# Fitting a nanobody to a DUF6683 protein

The target, a DUF6683 family protein from Halomonas desiderata: MASQFDELLRYNQMDPTDLADALTAYTVVMWLVANDRLDGQSDPARLKAVSEQIGPQFRAAPELRSLSPEQRAAEYERVAAMSLYGIAAYTAFEQKGDRSAKAELQAAAQESMQRVGWDLAALDITHRGFKPRR

The starting nanobody: QVQLVESGGGSVQAGGSLRLSCAASGVTFRTILMGWFRQAPGKQREFVAAIIVGDGTTYYADSVKGRFTITRDNAKNTMYLQMDSLKPEDTAVYYCNALELRGFYSKKKYWGQGTQVTVSS

Predicted starting complex, target first:
């Protein structure tokens, strides 16, 4: 899981040695799941804009700066597993036509981000990063 | 590039069993989901079963739950569909499928050529 996520980060011009990039990617995946946008086309410019917008906040966060190397590795693995699971489960539920299970996954994604202050349903991803949805 | 080859199809009487195999090549770090679909004559292709490559979590269509079992042998890059208690309604061409992740949200689907399953009364 972690090595698979490393390659996905590199594929998107992100740094797998940087937990902030991993958290940025996780946030984007949660947004895509919550907003039913996972089948969209990849847009590296929008991903870069989000990374530039929210990456510094993760790097400055005291709770992330205080992590030991072991805690950082554990957090990275958790974030990688959750991101990849979210993508795969969403796709499987769509293929199965299981609307209830998909809605449950979407609610979990929304709830996980609201606990840290982000209302994914109120945001769009633009070429300038996350912006309020009109 | 992922390539998929199905085998194990055939004819069987209702109540019987078959095991389908899907040999996969070109599986990479980006292959996240594999599964089976089927298509009966005059019908749309429908979902049968899926397995998450990373953790082995499985999903089944309601019509086959309890009768079909999907498994994967990571070492051989081979996926199986054990089909028990077969019914005439299971008659279809069965396709294995793999999903390759491109970036975080672009996906590419790969399909095998299909294998015929015929269940007679």
């Amino acid at each position: 899981m972690a090595s698979q996520f490393d390659e996905l980060l590199r594929y998107n011009q992100m740094d797998p040695t940087d937990l902030a990039d991993a958290l940025t990617a996780y946030t984007v995946v949660m947004w895509l799941v919550a907003n039913d946008r996972l089948d969209g086309q990849s847009d590296p410019a929008r991903l870069k804009a989000v990374s530039e917008q929210i990456g510094p906040q993760f790097r400055a966060a005291p709770e992330l700066r205080s992590l030991s190397p072991e805690q950082r590795a554990a957090e990275y693995e958790r974030v990688a597993a959750m991101s990849l699971y979210g993508i795969a489960a969403y796709t499987a539920f769509e293929q199965k036509g299981d609307r209830s299970a998909k809605a449950e996954l979407q609610a979990a994604a929304q709830e996980s981000m609201q606990r840290v202050g982000w209302d994914l349903a109120a945001l769009d991803i633009t070429h300038r990063g996350f912006k309020p949805r009109r | 590039q992922v390539q998929l080859v199905e085998s194990g199809g055939g004819s069987v009487q209702a109540g019987g069993s078959l095991r389908l195999s899907c040999a996969a090549s070109g599986v990479t770090f980006r292959t996240i989901l594999m599964g089976w679909f089927r298509q009966a004559p005059g019908k749309q292709r429908e979902f049968v079963a899926a397995i998450i490559v990373g953790d082995g979590t499985t999903y089944y269509a309601d019509s086959v739950k309890g009768r079909f079992t999907i498994t994967r042998d990571n070492a051989k890059n081979t996926m199986y569909l054990q089909m028990d208690s077969l019914k005439p309604e299971d008659t279809a061409v069965y396709y294995c499928n793999a999903l390759e992740l491109r970036g975080f949200y672009s996906k590419k689907k790969y399909w095998g050529q299909g294998t015929q399953v015929t269940v007679s009364s």

The site is mostly helical. The binder's CDR1 meets target Gln4, Glu7 and Leu8, then joins CDR2 and the framework along the target helix spanning Tyr85 to Lys96. CDR3 reaches toward target Val29, Leu32 and the loop around Ser42. Numbering is sequential, without an antibody scheme.

Every structure and outcome here comes from computation, with no affinity measured. Each mutant is compared with the template, the best design so far, and its changes carry forward only if it wins.

## CDR3 and the flanking loops

What happens with lysine in place of Arg30, tyrosine in place of Leu33 and leucine in place of Phe104?

Prediction: Affinity is lower. The template's Leu33 rests on target Thr91 and Ala92, and Phe104 against a patch including Leu8 and Val29. The mutant cannot be placed reliably, so the cause is unclear.

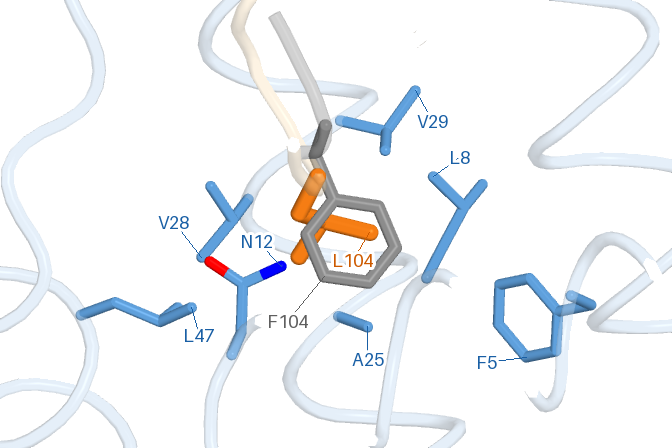
Leucine (new, orange) in place of Phe104 (old, gray), near target Leu8 and Val29 (blue). Throughout, dashed lines are the polar contacts of just the one model drawn; a bond that most other predictions lack is treated as absent in the text.

How does alanine do in place of Gly103?

Prediction: Affinity is higher, making this the template. Glycine only grazes the target, whereas alanine's methyl group meets target Tyr11, probably adding a little nonpolar contact.

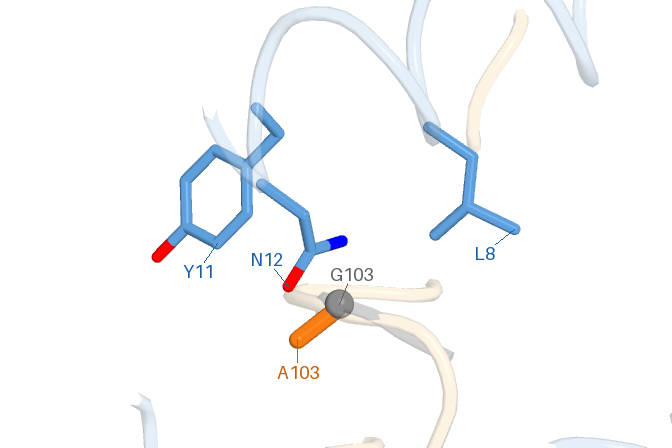
Alanine in place of Gly103, beside target Leu8, Tyr11 and Asn12.

What about tryptophan in place of Tyr59, threonine in place of Tyr105 and tyrosine in place of Lys107?

Prediction: Affinity is much lower, with no dependable pose. In the template, Tyr59 covers target Ala92 and Phe93, Tyr105 touches target Leu32, and Lys107 forms a salt bridge with target Asp39 that uncharged tyrosine cannot replace.

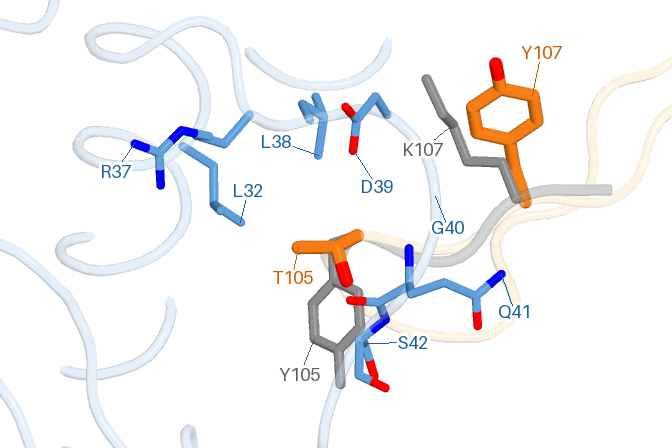
Thr105 and Tyr107, near target Leu32, Asp39 and Ser42.

And serine in place of Phe29, aspartate in place of Leu99 and tyrosine in place of Lys107?

Prediction: Again affinity is far lower and the pose uncertain. Putting a charge where Leu99 meets target Thr91 may be costly, as may losing the salt bridge.

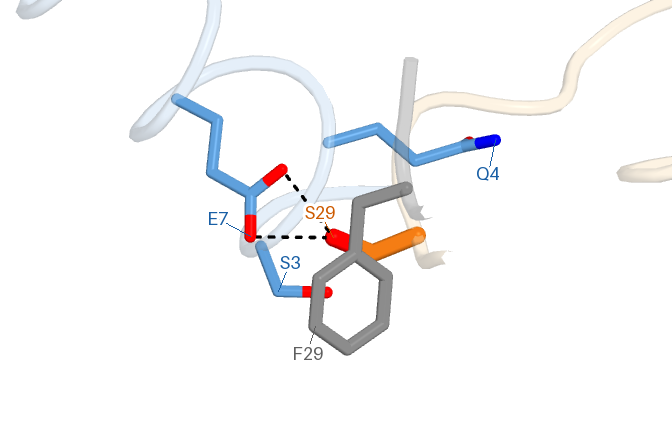
Serine in place of Phe29, near target Gln4 and Glu7.

What follows from isoleucine in place of Thr31, phenylalanine in place of Gly54 and leucine in place of Phe104?

Prediction: Affinity is much higher, and all three changes stay. Where glycine offered almost nothing, Phe54 lies against target Leu84 and Tyr85, a plausible hydrophobic gain. Ile31 keeps a backbone hydrogen bond to target Gln4; Leu104 stays on target Leu8 and adds a backbone bond to Asn12.

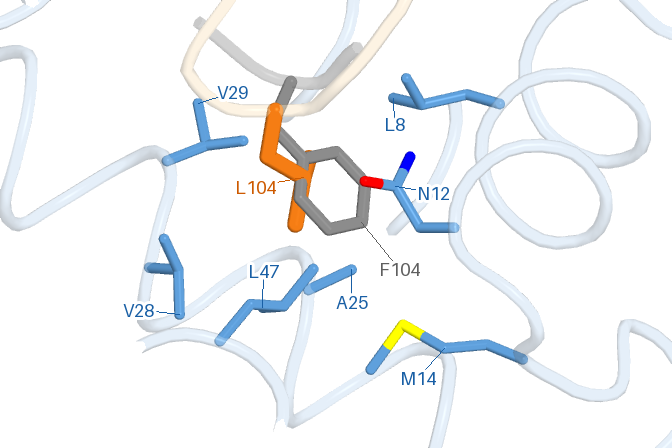
Leucine in place of Phe104, among target Leu8, Asn12, Ala25 and Leu47.

## Around the target's Leu32 and Asp39

How does the template take phenylalanine in place of Arg30, arginine in place of Leu101 and serine in place of Lys107?

Prediction: The mutant's affinity is lower. Phe30 moves from target Tyr11 to Glu7, and Arg101 trades target Leu8 for Leu38. Short, neutral Ser107 loses the salt bridge to target Asp39, which may contribute.

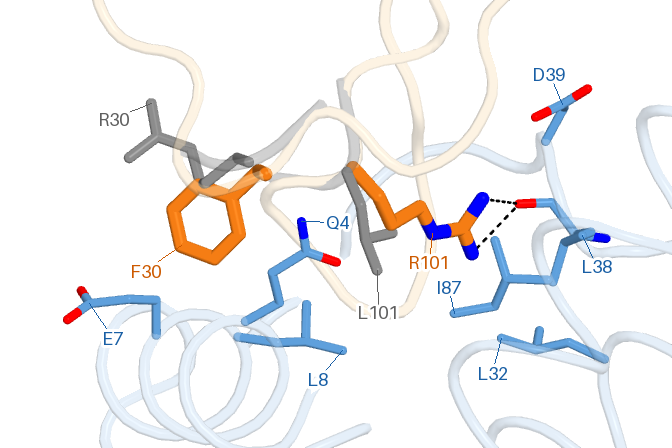
Arg101 and Phe30, near target Glu7, Leu38 and Ile87.

What of arginine in place of Leu33, serine in place of Asp55 and arginine in place of Tyr105?

Prediction: Affinity is far lower, without a trustworthy pose. Asp55 hardly reached the target, but the arginines bring charge to largely nonpolar surfaces, at target Ala92 and Leu32, a likely mismatch.

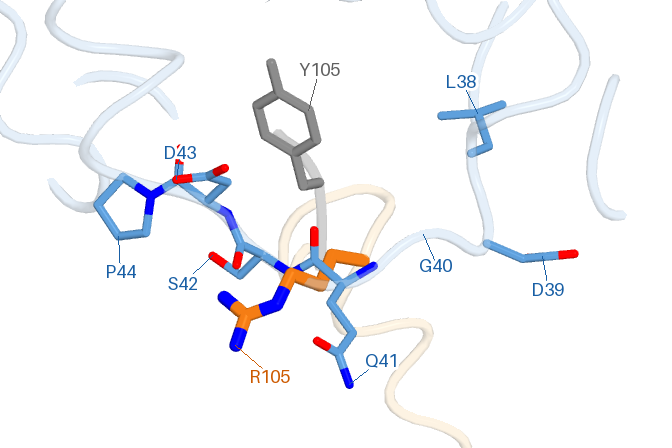
Arginine in place of Tyr105, overlaid on the template's pose near target Gln41 and Ser42.

What comes of arginine in place of Leu101 with phenylalanine in place of Tyr105?

Prediction: Lower affinity results. Phe105 adds target Val28 and Ile125 to its contacts, but Arg101 again gives up target Leu8, and Lys107 loses its hydrogen bond to target Leu38. The arginine is suspect, though never tested alone.

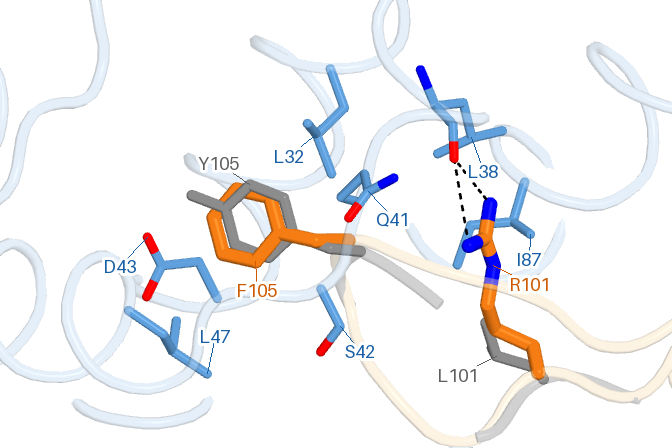
Phe105 and Arg101, near target Leu32, Leu38, Leu47 and Ile87.

And serine in place of both Phe29 and Leu104, with phenylalanine in place of Tyr105?

Prediction: Affinity is higher, giving a new template. Phe105 takes over target Leu8, Ala25 and Val28 from Leu104, while Ser104 turns to target Ser42. Ser29 hydrogen-bonds to target Glu7, which also pairs with the binder's Arg30. Lacking tyrosine's hydroxyl may help Phe105 settle into the hydrophobic patch.

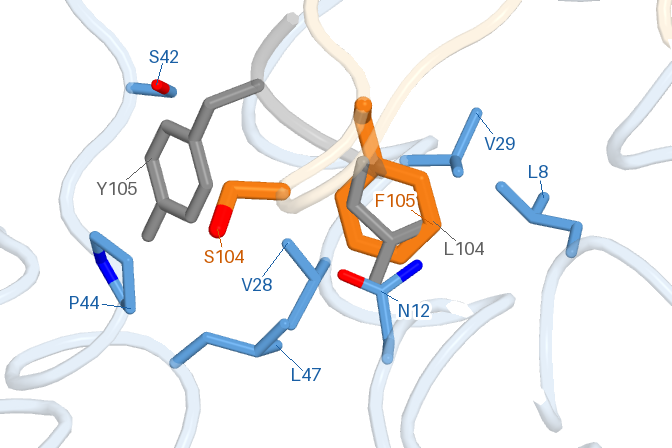
Phe105 and Ser104, near target Leu8, Val28, Val29 and Ser42.

What happens with threonine in place of Ser29, arginine in place of Phe105 and glycine in place of Ser106?

Prediction: Affinity is much lower. Thr29 loses the bond to target Glu7, and neither Arg105 nor Gly106 holds a lasting contact. The hydrophobic patch probably suits a charged side chain poorly.

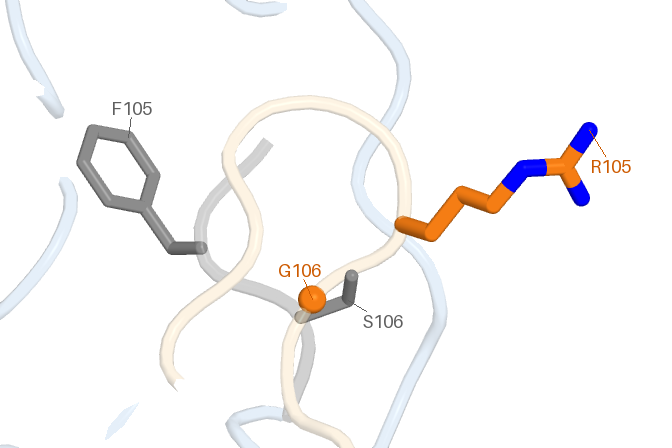
Arginine in place of Phe105 and glycine in place of Ser106, with the template overlaid on the mutant's pose.

How about asparagine in place of Ser104 and methionine in place of Phe105?

Prediction: Affinity is higher, and this pair enters the template. Asn104 hydrogen-bonds to target Gln41 and, through its backbone, Ser42. Met105 covers less than phenylalanine but keeps target Leu8 and Leu32. The new polar bonds may outweigh the lost packing.

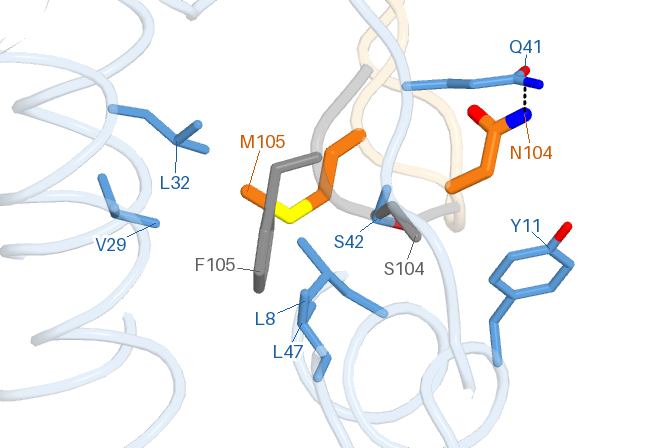
Met105 and Asn104, near target Leu8, Leu32, Gln41 and Ser42.

## The Ala92 helix and its surroundings

What about serine in place of Arg30, tyrosine in place of Leu33 and glycine in place of Tyr59?

Prediction: The mutant has far lower affinity. Ser30 keeps the backbone bond to target Gln4, but Tyr33 shifts from target Thr91 toward Gln95. Gly59 leaves target Ala92 and Phe93 without tyrosine's ring, probably a costly loss.

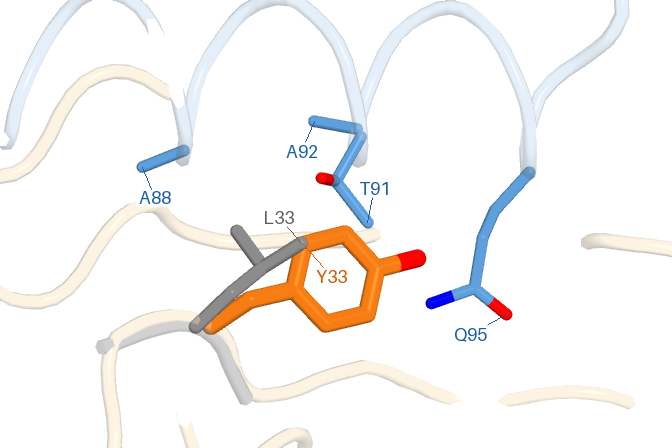
Tyrosine in place of Leu33, beside target Thr91, Ala92 and Gln95.

How does valine alone do in place of Ser106?

Prediction: Affinity is much lower. Both residues merely brush the target's loop around Gln41, so direct contacts explain little. Backbone bonds to target Gln4 rearrange and Asn104 leaves target Tyr11, suggesting that branched valine alters CDR3's shape.

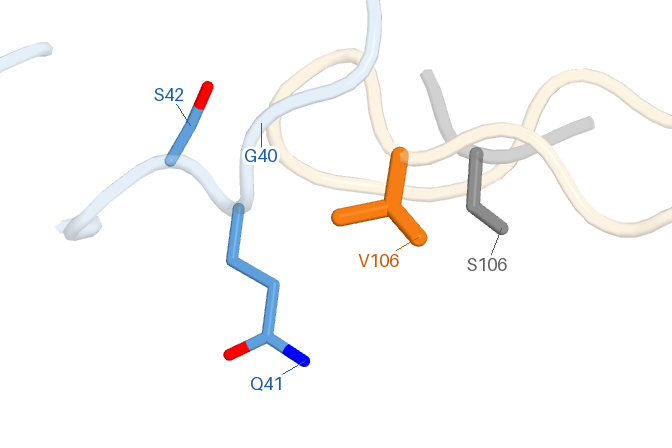
Valine in place of Ser106, near target Gly40, Gln41 and Ser42.

And glutamine in place of Arg30, phenylalanine in place of Leu33 and isoleucine in place of Leu101?

Prediction: Far lower affinity comes with an unresolved pose. The leucines sat on target Thr91, Ala92 and Ile87. Their replacements are also hydrophobic, so shape may matter, though Gln30 could contribute.

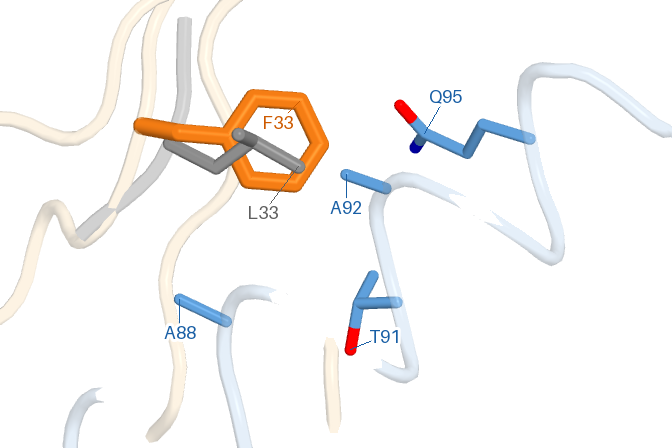
Phenylalanine in place of Leu33, near target Ala88, Thr91 and Ala92.

What follows from leucine in place of Arg30, glycine in place of Phe54 and glutamine in place of Leu101?

Prediction: Affinity is much lower. Leu30 and Gln101 lack their predecessors' backbone bonds to target Gln4. Gly54 uncovers target Leu84 and Tyr85, consistent with the ring being useful there.

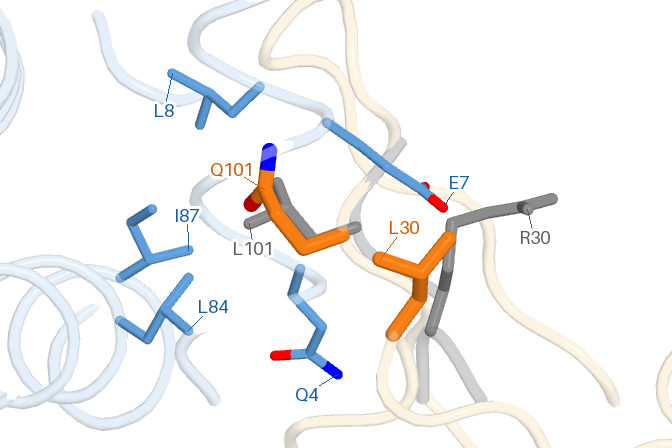
Gln101 and Leu30, near target Gln4, Glu7 and Ile87.

What of leucine in place of Ile32, isoleucine in place of Leu33 and phenylalanine in place of Ser106?

Prediction: Here too affinity is far lower. Leu32 and Ile33 keep their hold on the target helix, and Phe106 reaches target Gln41. However, Leu99 leaves target Thr91 and Ala103 loses its bond to target Asn12, perhaps because CDR3 shifts.

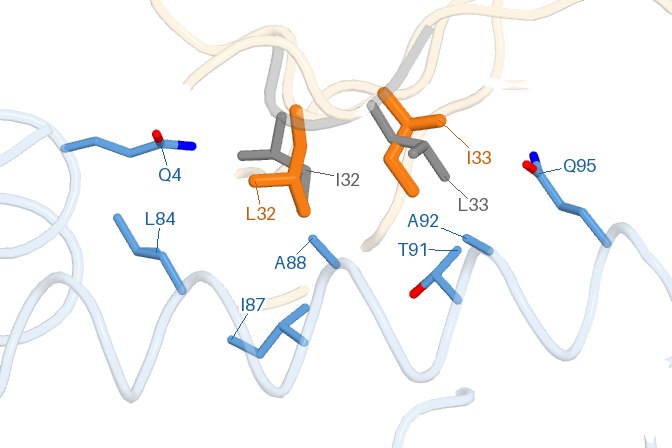
Ile33 and Leu32, against target Ala88, Thr91 and Ala92.

How do asparagine in place of Tyr59, threonine in place of Leu101 and glutamine in place of Asn104 fare?

Prediction: Affinity is much lower, and no convincing pose emerges. Smaller polar residues may cover target Phe93 and Ile87 poorly, and longer glutamine may miss asparagine's bond to target Gln41.

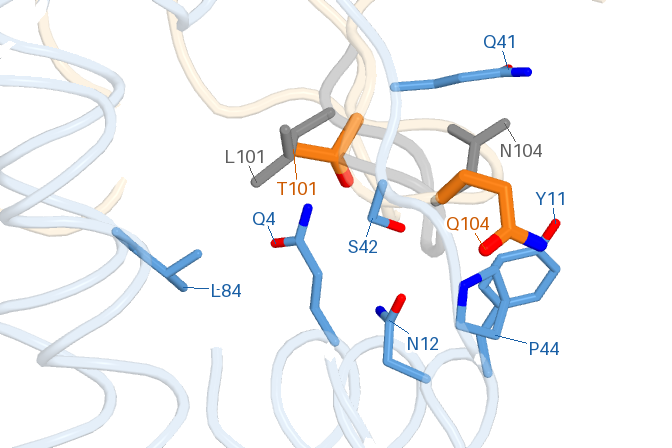
Gln104 and Thr101, overlaid on the template's pose near target Gln4, Gln41 and Ser42.

## The whole interface

The best design carries Ser29, Ile31, Phe54, Ala103, Asn104 and Met105. Its modelled interface is confident, and its predicted affinity is much higher than the starting nanobody's.

Its sequence: QVQLVESGGGSVQAGGSLRLSCAASGVTSRIILMGWFRQAPGKQREFVAAIIVFDGTTYYADSVKGRFTITRDNAKNTMYLQMDSLKPEDTAVYYCNALELRANMSKKKYWGQGTQVTVSS

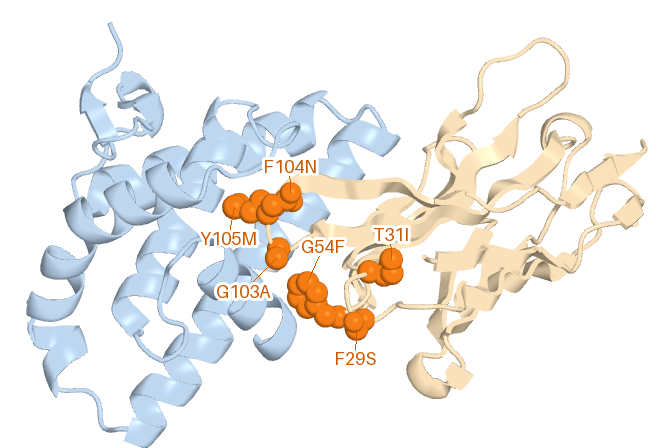
The final complex, with the target pale blue, the binder pale orange and changed side chains as orange spheres.

Along the target helix from Leu84 to Lys96, the predictions favor nonpolar cover: leucines at binder positions 33, 99 and 101, aromatic rings at 54 and 59, and support from Ile32, Ile52, Phe37 and Phe47.

In CDR3, they favor alanine at 103 against target Tyr11, asparagine at 104 for target Gln41 and Ser42, and a hydrophobic residue at 105 for target Leu8 and Leu32. Ser106 and Lys107 are best kept, as is Arg30 in CDR1.

They disfavor charge at 33, 99, 101 or 105, glycine at 54 or 59, and bulk at 106. Most of these preferences come from combined changes; only alanine's gain at 103 and valine's cost at 106 are isolated.